Q: The target is a bacterial PD-(D/E)XK nuclease domain-containing protein.

Target sequence: MTPRNTRTGEVMERMVLPALQMGGYTVTRQKTIGTRFGVSKHNVDTFAIDHFGRPYLISLKWQQVSGTAEQKIPFEVVCLADAMMRNEEFFKAYLVLGGEGWRFKEFYLSGGLNTFLINADLVSIVSLERFVELANQGRL

Starting minibinder: SGESLLEQAIRMLRRLLKFIQRLAAKYERRAREDPRNRRRNEKIAGAFRRPGSYFRVIATEDDPVDEADYEFLLQ

Structure prediction before any mutation:
Amino acid sequence: MTPRNTRTGEVMERMVLPALQMGGYTVTRQKTIGTRFGVSKHNVDTFAIDHFGRPYLISLKWQQVSGTAEQKIPFEVVCLADAMMRNEEFFKAYLVLGGEGWRFKEFYLSGGLNTFLINADLVSIVSLERFVELANQGRL
Amino acid sequence: SGESLLEQAIRMLRRLLKFIQRLAAKYERRAREDPRNRRRNEKIAGAFRRPGSYFRVIATEDDPVDEADYEFLLQ
């Protein structure tokens, strides 16, 4: 585990999980949902179940300063979209952006990837603040 | 005449696609060169070609990729 994973864990514990619980979701942390193309495990930070039994995939990416990890965003969108296409049981997928270090943050939040990635519309990209609002209200 | 943020985002997507295509090609080569593991290598190659098909951009030789810089994505 790296220091960046520790920050993601802190945000998950202090902000995301309480909001999901307030909104009535049952949560499992660090859920393995399959593989990344047969070569590695695909874990999501949280797997949430609403009161209708519908499962939600929730990945949180946190980066406070710009770095070499910008590709994680479109890569995770593709991986989540692929999971949604291959597993009809998954109801919705969220990619939650935290921190100020995503160079193309506004492009992602405005749905810009939908122009360049088929099936990217299966993944809702939201800010951490917006996600917490939706989760707390039970309106994922 | 600087590159816009949109152009930079598109270039990032081209490089990511190139990485995915190179991984698919790698496993396609392994399938051809190792008959005992052909099926497994073909399955992995196909699994990379599928998300490669989601991209609406075209990677060219002007989009250099050092695989080592992208390997963290598979961990």
């Amino acid at each position: 585990m790296t220091p960046r994973n520790t920050r993601t864990g802190e945000v998950m514990e202090r902000m995301v999980l309480p909001a999901l619980q307030m909104g009535g979701y049952t949560v499992t942390r660090q859920k393995t949902i399959g593989t990344r193309f047969g070569v590695s495990k695909h874990n999501v930070d949280t797997f949430a179940i609403d009161h209708f039994g519908r499962p939600y995939l929730i990945s949180l990416k946190w980066q406070q300063v710009s770095g070499t990890a910008e590709q994680k965003i479109p890569f995770e969108v593709v991986c989540l979209a692929d999971a949604m296409m291959r597993n009809e049981e998954f109801f919705k997928a969220y990619l939650v952006l935290g921190g100020e270090g995503w160079r193309f943050k506004e492009f992602y939040l405005s749905g810009g990837l939908n122009t360049f990635l088929i099936n990217a519309d299966l993944v809702s990209i939201v800010s951490l603040e917006r996600f917490v609002e939706l989760a707390n209200q039970g309106r994922l | 005449s600087g590159e816009s943020l949109l152009e930079q985002a598109i270039r990032m997507l081209r490089r990511l696609l190139k990485f995915i295509q190179r991984l698919a090609a790698k496993y396609e080569r392994r399938a051809r060169e190792d008959p005992r593991n052909r099926r497994r290598n073909e399955k992995i190659a196909g699994a990379f070609r599928r998300p490669g098909s989601y991209f609406r951009v075209i990677a060219t030789e002007d989009d250099p990729v050092d695989e080592a810089d992208y390997e963290f994505l598979l961990q």

The structures and binding effects, however believable, are computed rather than measured.

The first step changes the binder's I to E at position 44, F to Y at 48, Y to D at 54 and R to Q at 56. What happens?

A: Predicted binding is greatly reduced, so the starting design remains the template, the best so far. No reliable pose emerges. Binder Y54 hydrogen-bonds to target D82, which aspartate might repel, but the four effects cannot be separated.

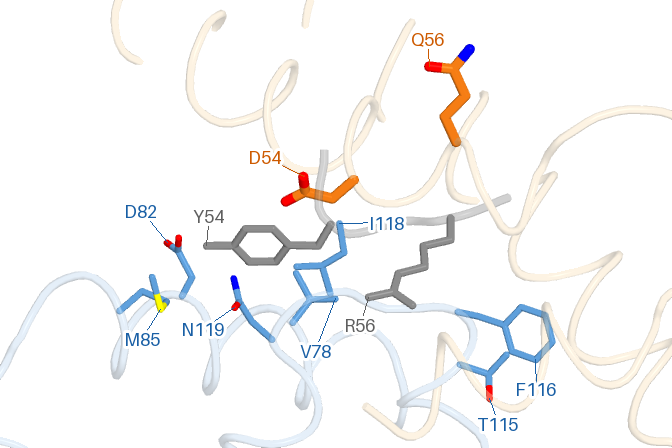
Y to D at 54 and R to Q at 56, overlaid on the earlier pose (old gray, new orange), with target D82, F116 and I118 in blue. Only one of the repeated predictions is pictured each time, with dashes for its possible hydrogen bonds; the description keeps to bonds found in a majority of the models.

Q: What about I to F at position 10, F to I at 48, Y to L at 54 and L to M at 73?

A: The modelled interaction gets weaker. Binder positions 10, 48 and 73 keep their partners, but L54 trades the hydrogen bond to target D82 for packing against M85. That may contribute, as may binder F72 losing target A69 and K72.

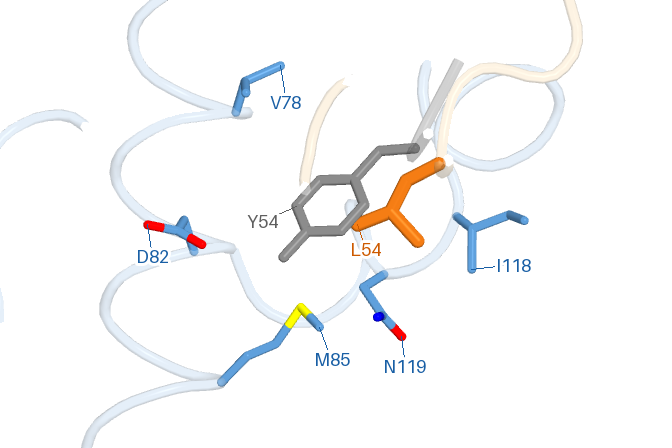
Y to L at 54, with target D82, M85 and I118.

Q: And M to Y at position 12, R to E at 50, F to Y at 55 and R to Y at 56?

A: This underperforms badly in silico, leaving the pose uncertain. Glutamate would turn binder R50's salt bridge with target D82 into repulsion, and tyrosine might crowd binder M12's place against target P74 and F104.

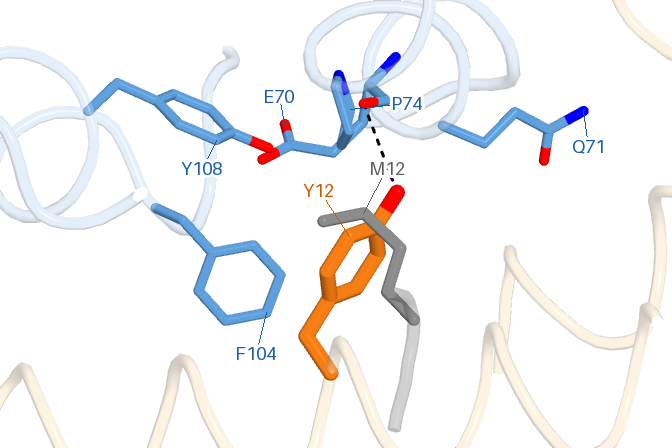
M to Y at 12, with target E70, Q71, P74 and F104.

Q: What does R to A at position 36 do?

A: Predicted binding is essentially unchanged, and the template stays. Neither side chain at this binder loop position makes lasting contact with the target.

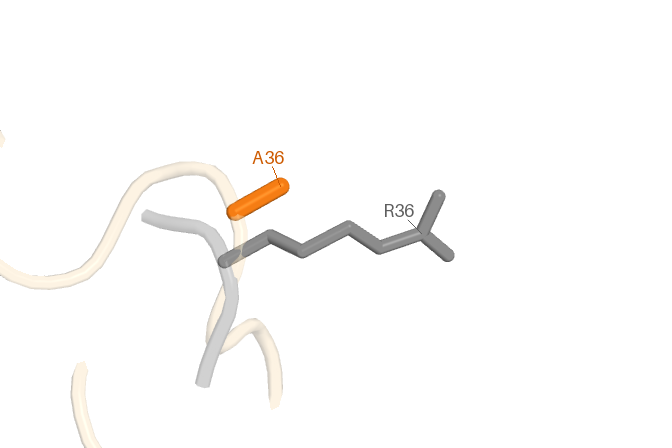
R to A at binder position 36, with no target residue nearby.

Q: How about A to M at position 9, I to F at 20, R to N at 22 and F to Y at 72?

A: The modelled interaction gets stronger, and all four replacements enter the template. Binder M9 keeps alanine's partners, target F104 and F107, and reaches Y108. Binder F20 meets target F37, F75 and V78, where isoleucine has no stable contact. Binder Y72 adds hydrogen bonds to target Q71 and the T68 backbone, while position 22 stays outside the interface. Fuller nonpolar packing and the new hydroxyl may both help, though neither is tested alone.

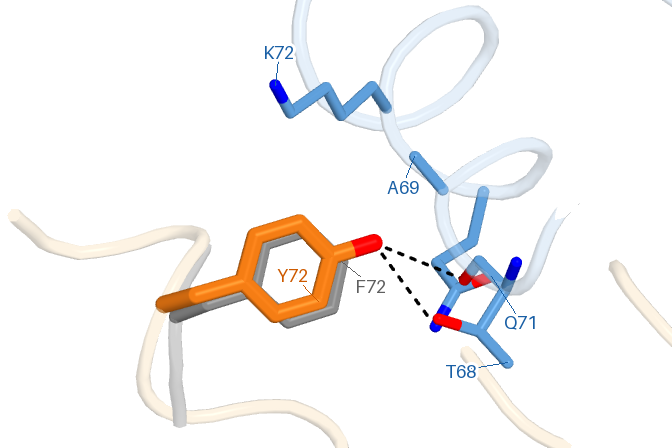
F to Y at 72, with target T68, Q71 and K72.

Q: What follows from Q to R at position 8, L to K at 13, P to G at 51 and F to L at 55?

A: This is expected to be a far weaker binder, with no dependable pose. Binder L13 sits against target P74, L113 and F116, so burying lysine's charge there is one plausible cause.

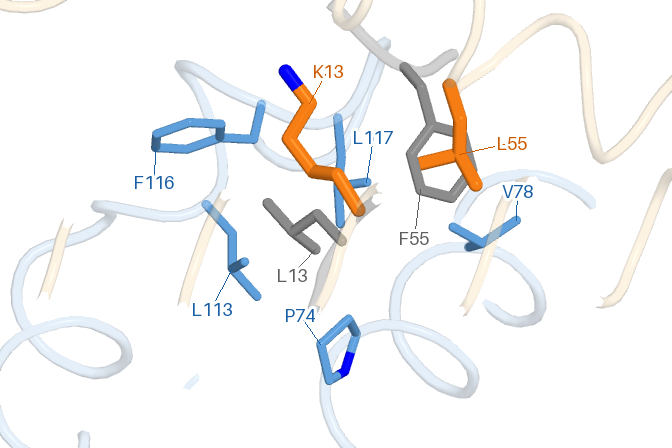
F to L at 55 and L to K at 13, with target P74, V78 and F116.

Q: And L to F at position 5, L to K at 16, F to L at 20 and A to Q at 47?

A: The combination is predicted to be very harmful. Binder K16 loses target P74, L20 loses target F37 and V78, and Q47 shifts from target F37 to G38 and V39. Poorer coverage of this hydrophobic surface probably outweighs gains such as binder F5 touching target R103.

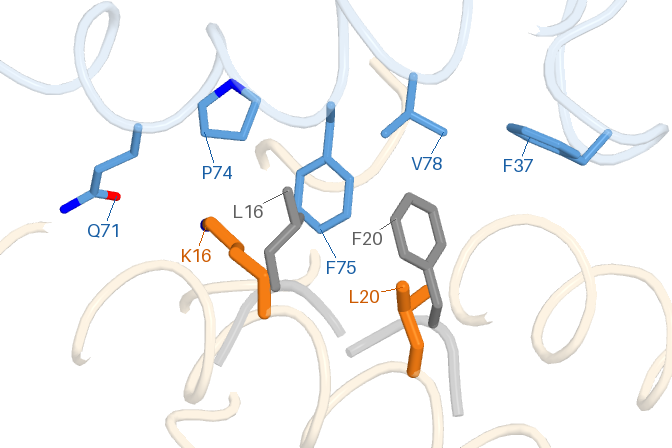
F to L at 20 and L to K at 16, with target F37, P74 and F75.

Q: What of F to N at position 20, F to Y at 48, R to I at 50 and Y to K at 54?

A: Predicted binding is sharply reduced, and the binder cannot be placed reliably. The replacements remove side chains that cover target F37 and F75 and bond with D82, so several losses may add up.

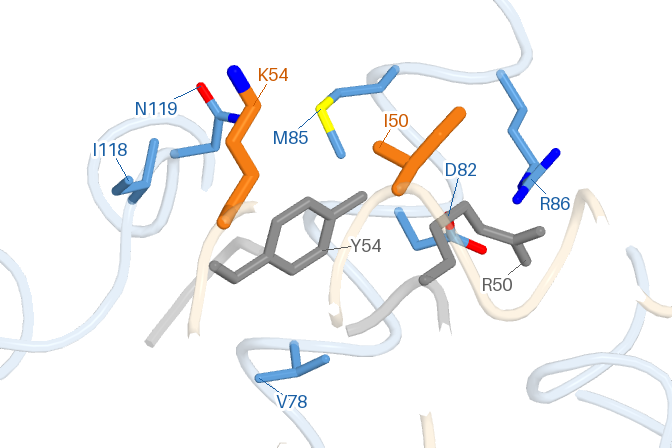
Y to K at 54 and R to I at 50, with target D82, R86 and I118.

Q: How do P to L at position 51, Y to M at 54, R to K at 56 and Y to P at 72 fare?

A: Together they are predicted to be harmless, but are not adopted. Binder M54 loses the hydrogen bond to target D82 while keeping the backbone bond to I118, and P72 disengages. Binder L51 now touches target D82, and K56 bonds to the backbone of target N114, perhaps compensating.

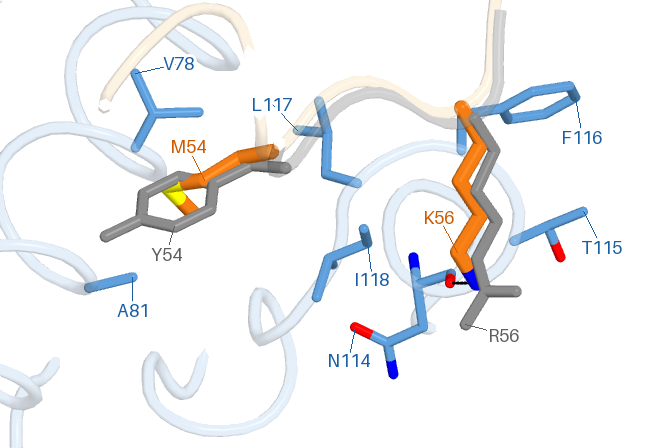
Y to M at 54 and R to K at 56, with target V78, N114 and I118.

Q: And Y to W at position 27, A to G at 47, P to R at 51 and L to P at 73?

A: This underperforms in silico. Binder R51 gains a salt bridge to target D82, but G47 only grazes target F37, W27 has no stable partner, and P73 gives up target Q71, K72 and F75. Proline may also distort the third helix, since binder L74 loses its backbone bond to target S40.

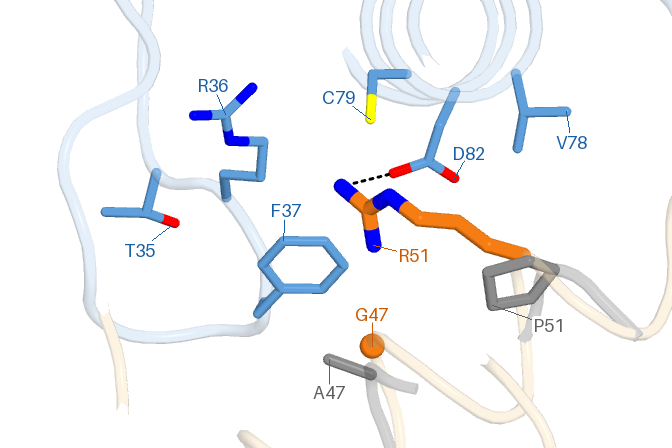
P to R at 51 and A to G at 47, with target F37, V78 and D82.

Q: What about I to V at position 58?

A: The modelled interaction holds level, and isoleucine stays. This binder loop residue has no consistent target partner either way.

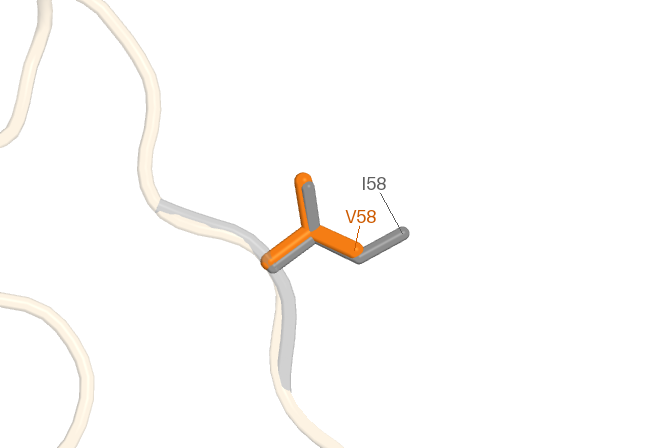
I to V at 58, with no target residue nearby.

Q: What does F to Y at position 48 do alone?

A: Predicted binding is reduced. Binder F48 rests against target F37 and V39, whereas tyrosine keeps only V39, suggesting that a hydroxyl suits this nonpolar patch poorly. It may also contribute to the losses in steps one and eight.

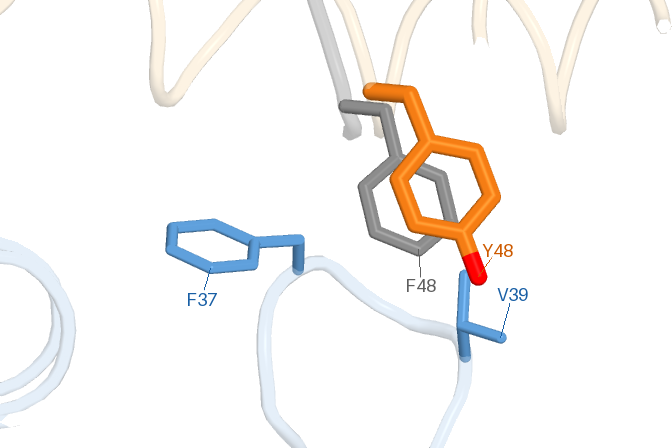
F to Y at 48, with target F37 and V39.

Q: And P to G at position 51 alone?

A: It outperforms the template in silico and is carried forward. Proline lies against target F37 and V78, which glycine merely brushes, so the contacts do not explain the gain. Removing proline might relax the binder's second helix. Step six's loss therefore probably involves its other replacements.

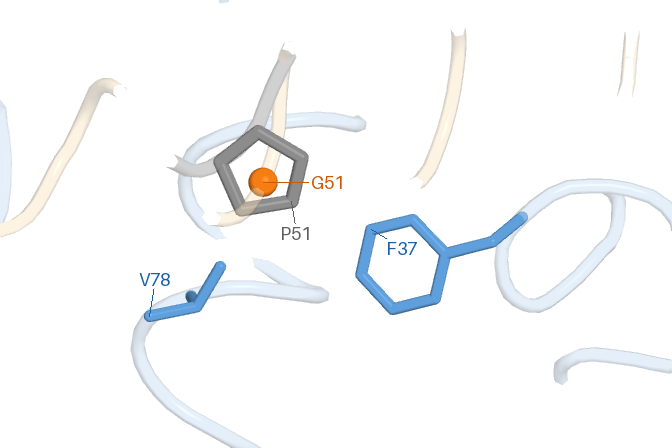
P to G at 51, with target F37 and V78.

Q: How does I to R at position 44 fare?

A: Predicted binding is about the same, so isoleucine remains. Both side chains touch target G38 and V39 from the second helix. Arginine adds a hydrogen bond to that glycine's backbone, without evident benefit.

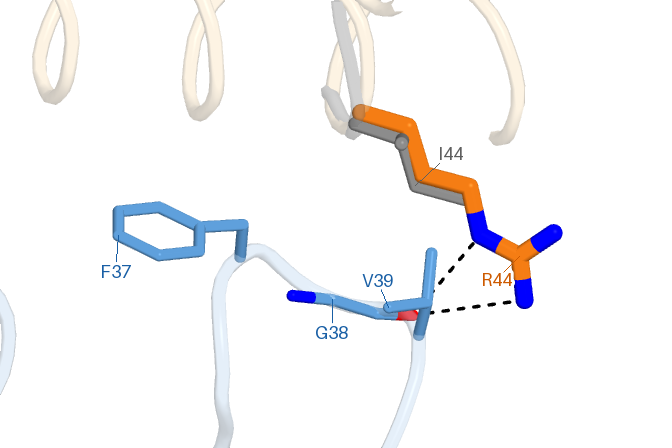
I to R at 44, with target G38 and V39.

Q: What about L to E at position 5?

A: It is predicted to be harmless, though it is not kept. Glutamate leans on target F104 as leucine does, and near the start of the binder's first helix its charge can probably stay in water.

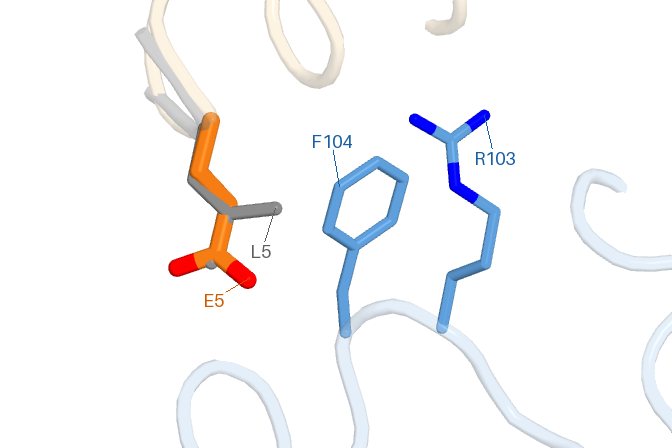
L to E at 5, with target R103 and F104.

Q: And L to A at position 17?

A: It matches the template in silico, and leucine stays. Neither residue engages the target from this spot on the first helix.

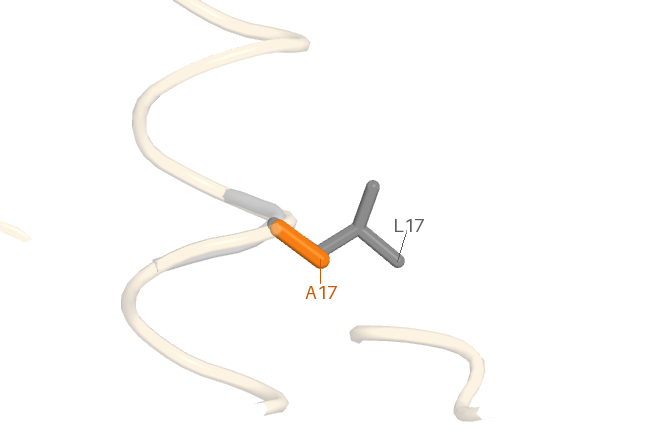
L to A at 17, with no target residue nearby.

Q: What comes of K to R at position 18?

A: Predicted binding is effectively unchanged, as is the template. The replacement preserves a positive charge outside the interface.

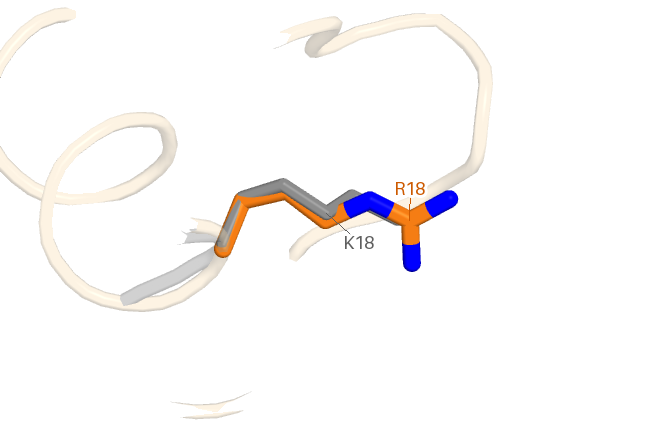
K to R at 18, with no target residue nearby.

Q: How about M to V at position 9, L to K at 13, L to E at 16 and V to S at 57?

A: The modelled interaction gets much weaker, with no trustworthy pose. Binder L13 and L16 together cover target P74, F75, L113 and F116, a greasy surface where charges are probably costly, although no single replacement can be blamed.

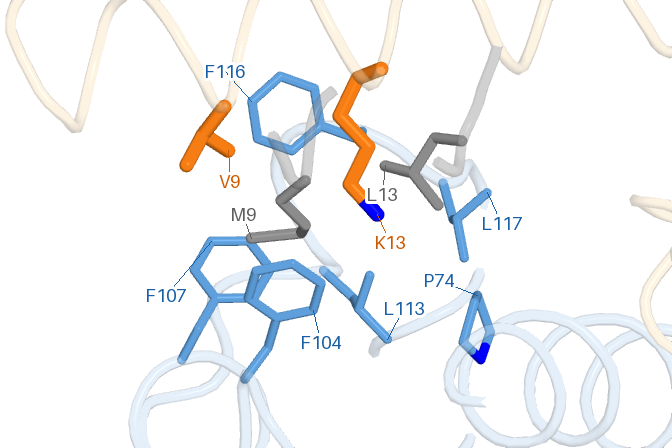
M to V at 9 and L to K at 13, overlaid on the earlier pose, with target P74, F107 and F116.

Q: And I to V at position 58, on the current template?

A: It is again predicted to be harmless and is not adopted. The position still makes no lasting target contact.

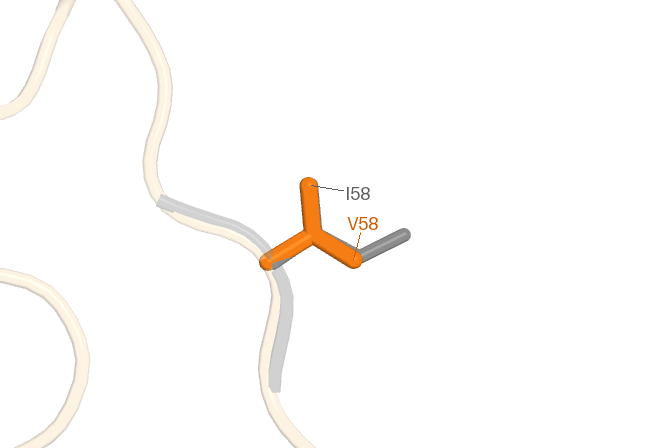
I to V at 58, with no target residue close enough to draw.

Q: Which design comes out best, and what does this target want?

A: The best carries A to M at position 9, I to F at 20, R to N at 22, P to G at 51 and F to Y at 72, and is expected to be a stronger binder than the start.

Its sequence: SGESLLEQMIRMLRRLLKFFQNLAAKYERRAREDPRNRRRNEKIAGAFRRGGSYFRVIATEDDPVDEADYEYLLQ

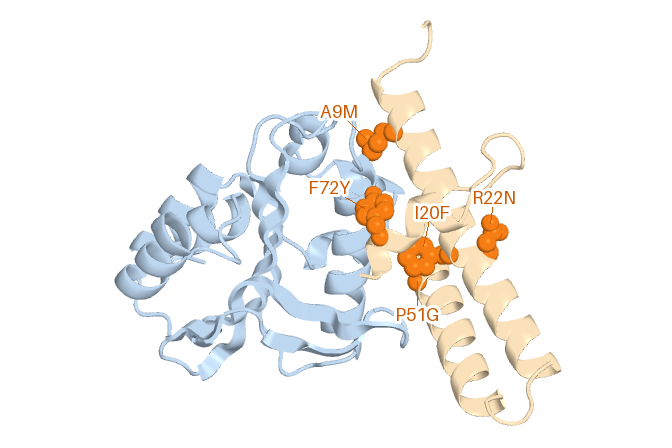
The final complex, with the target pale blue, the binder pale orange and changed side chains as orange spheres.

The predictions favor broad hydrophobic coverage. Binder M9, M12, L13, L16 and F20 cover target F37, P74, F75, F104, F107 and F116, while binder F48, F55 and L73 add packing on target V39, V78 and F75. Glycine is preferred to proline at binder position 51.

Polar links join binder R50 and Y54 to target D82, and binder Y72 to target Q71, though both tyrosines can be exchanged alongside other replacements. The backbone at binder positions 54 and 56 pairs with target I118 and F116.

The predictions tolerate charge at binder positions 5 and 44. They disfavor tyrosine at 48 and, judging only from combined replacements, charge at 13 or 16, acids facing target D82, smaller side chains at 20 and proline at 73.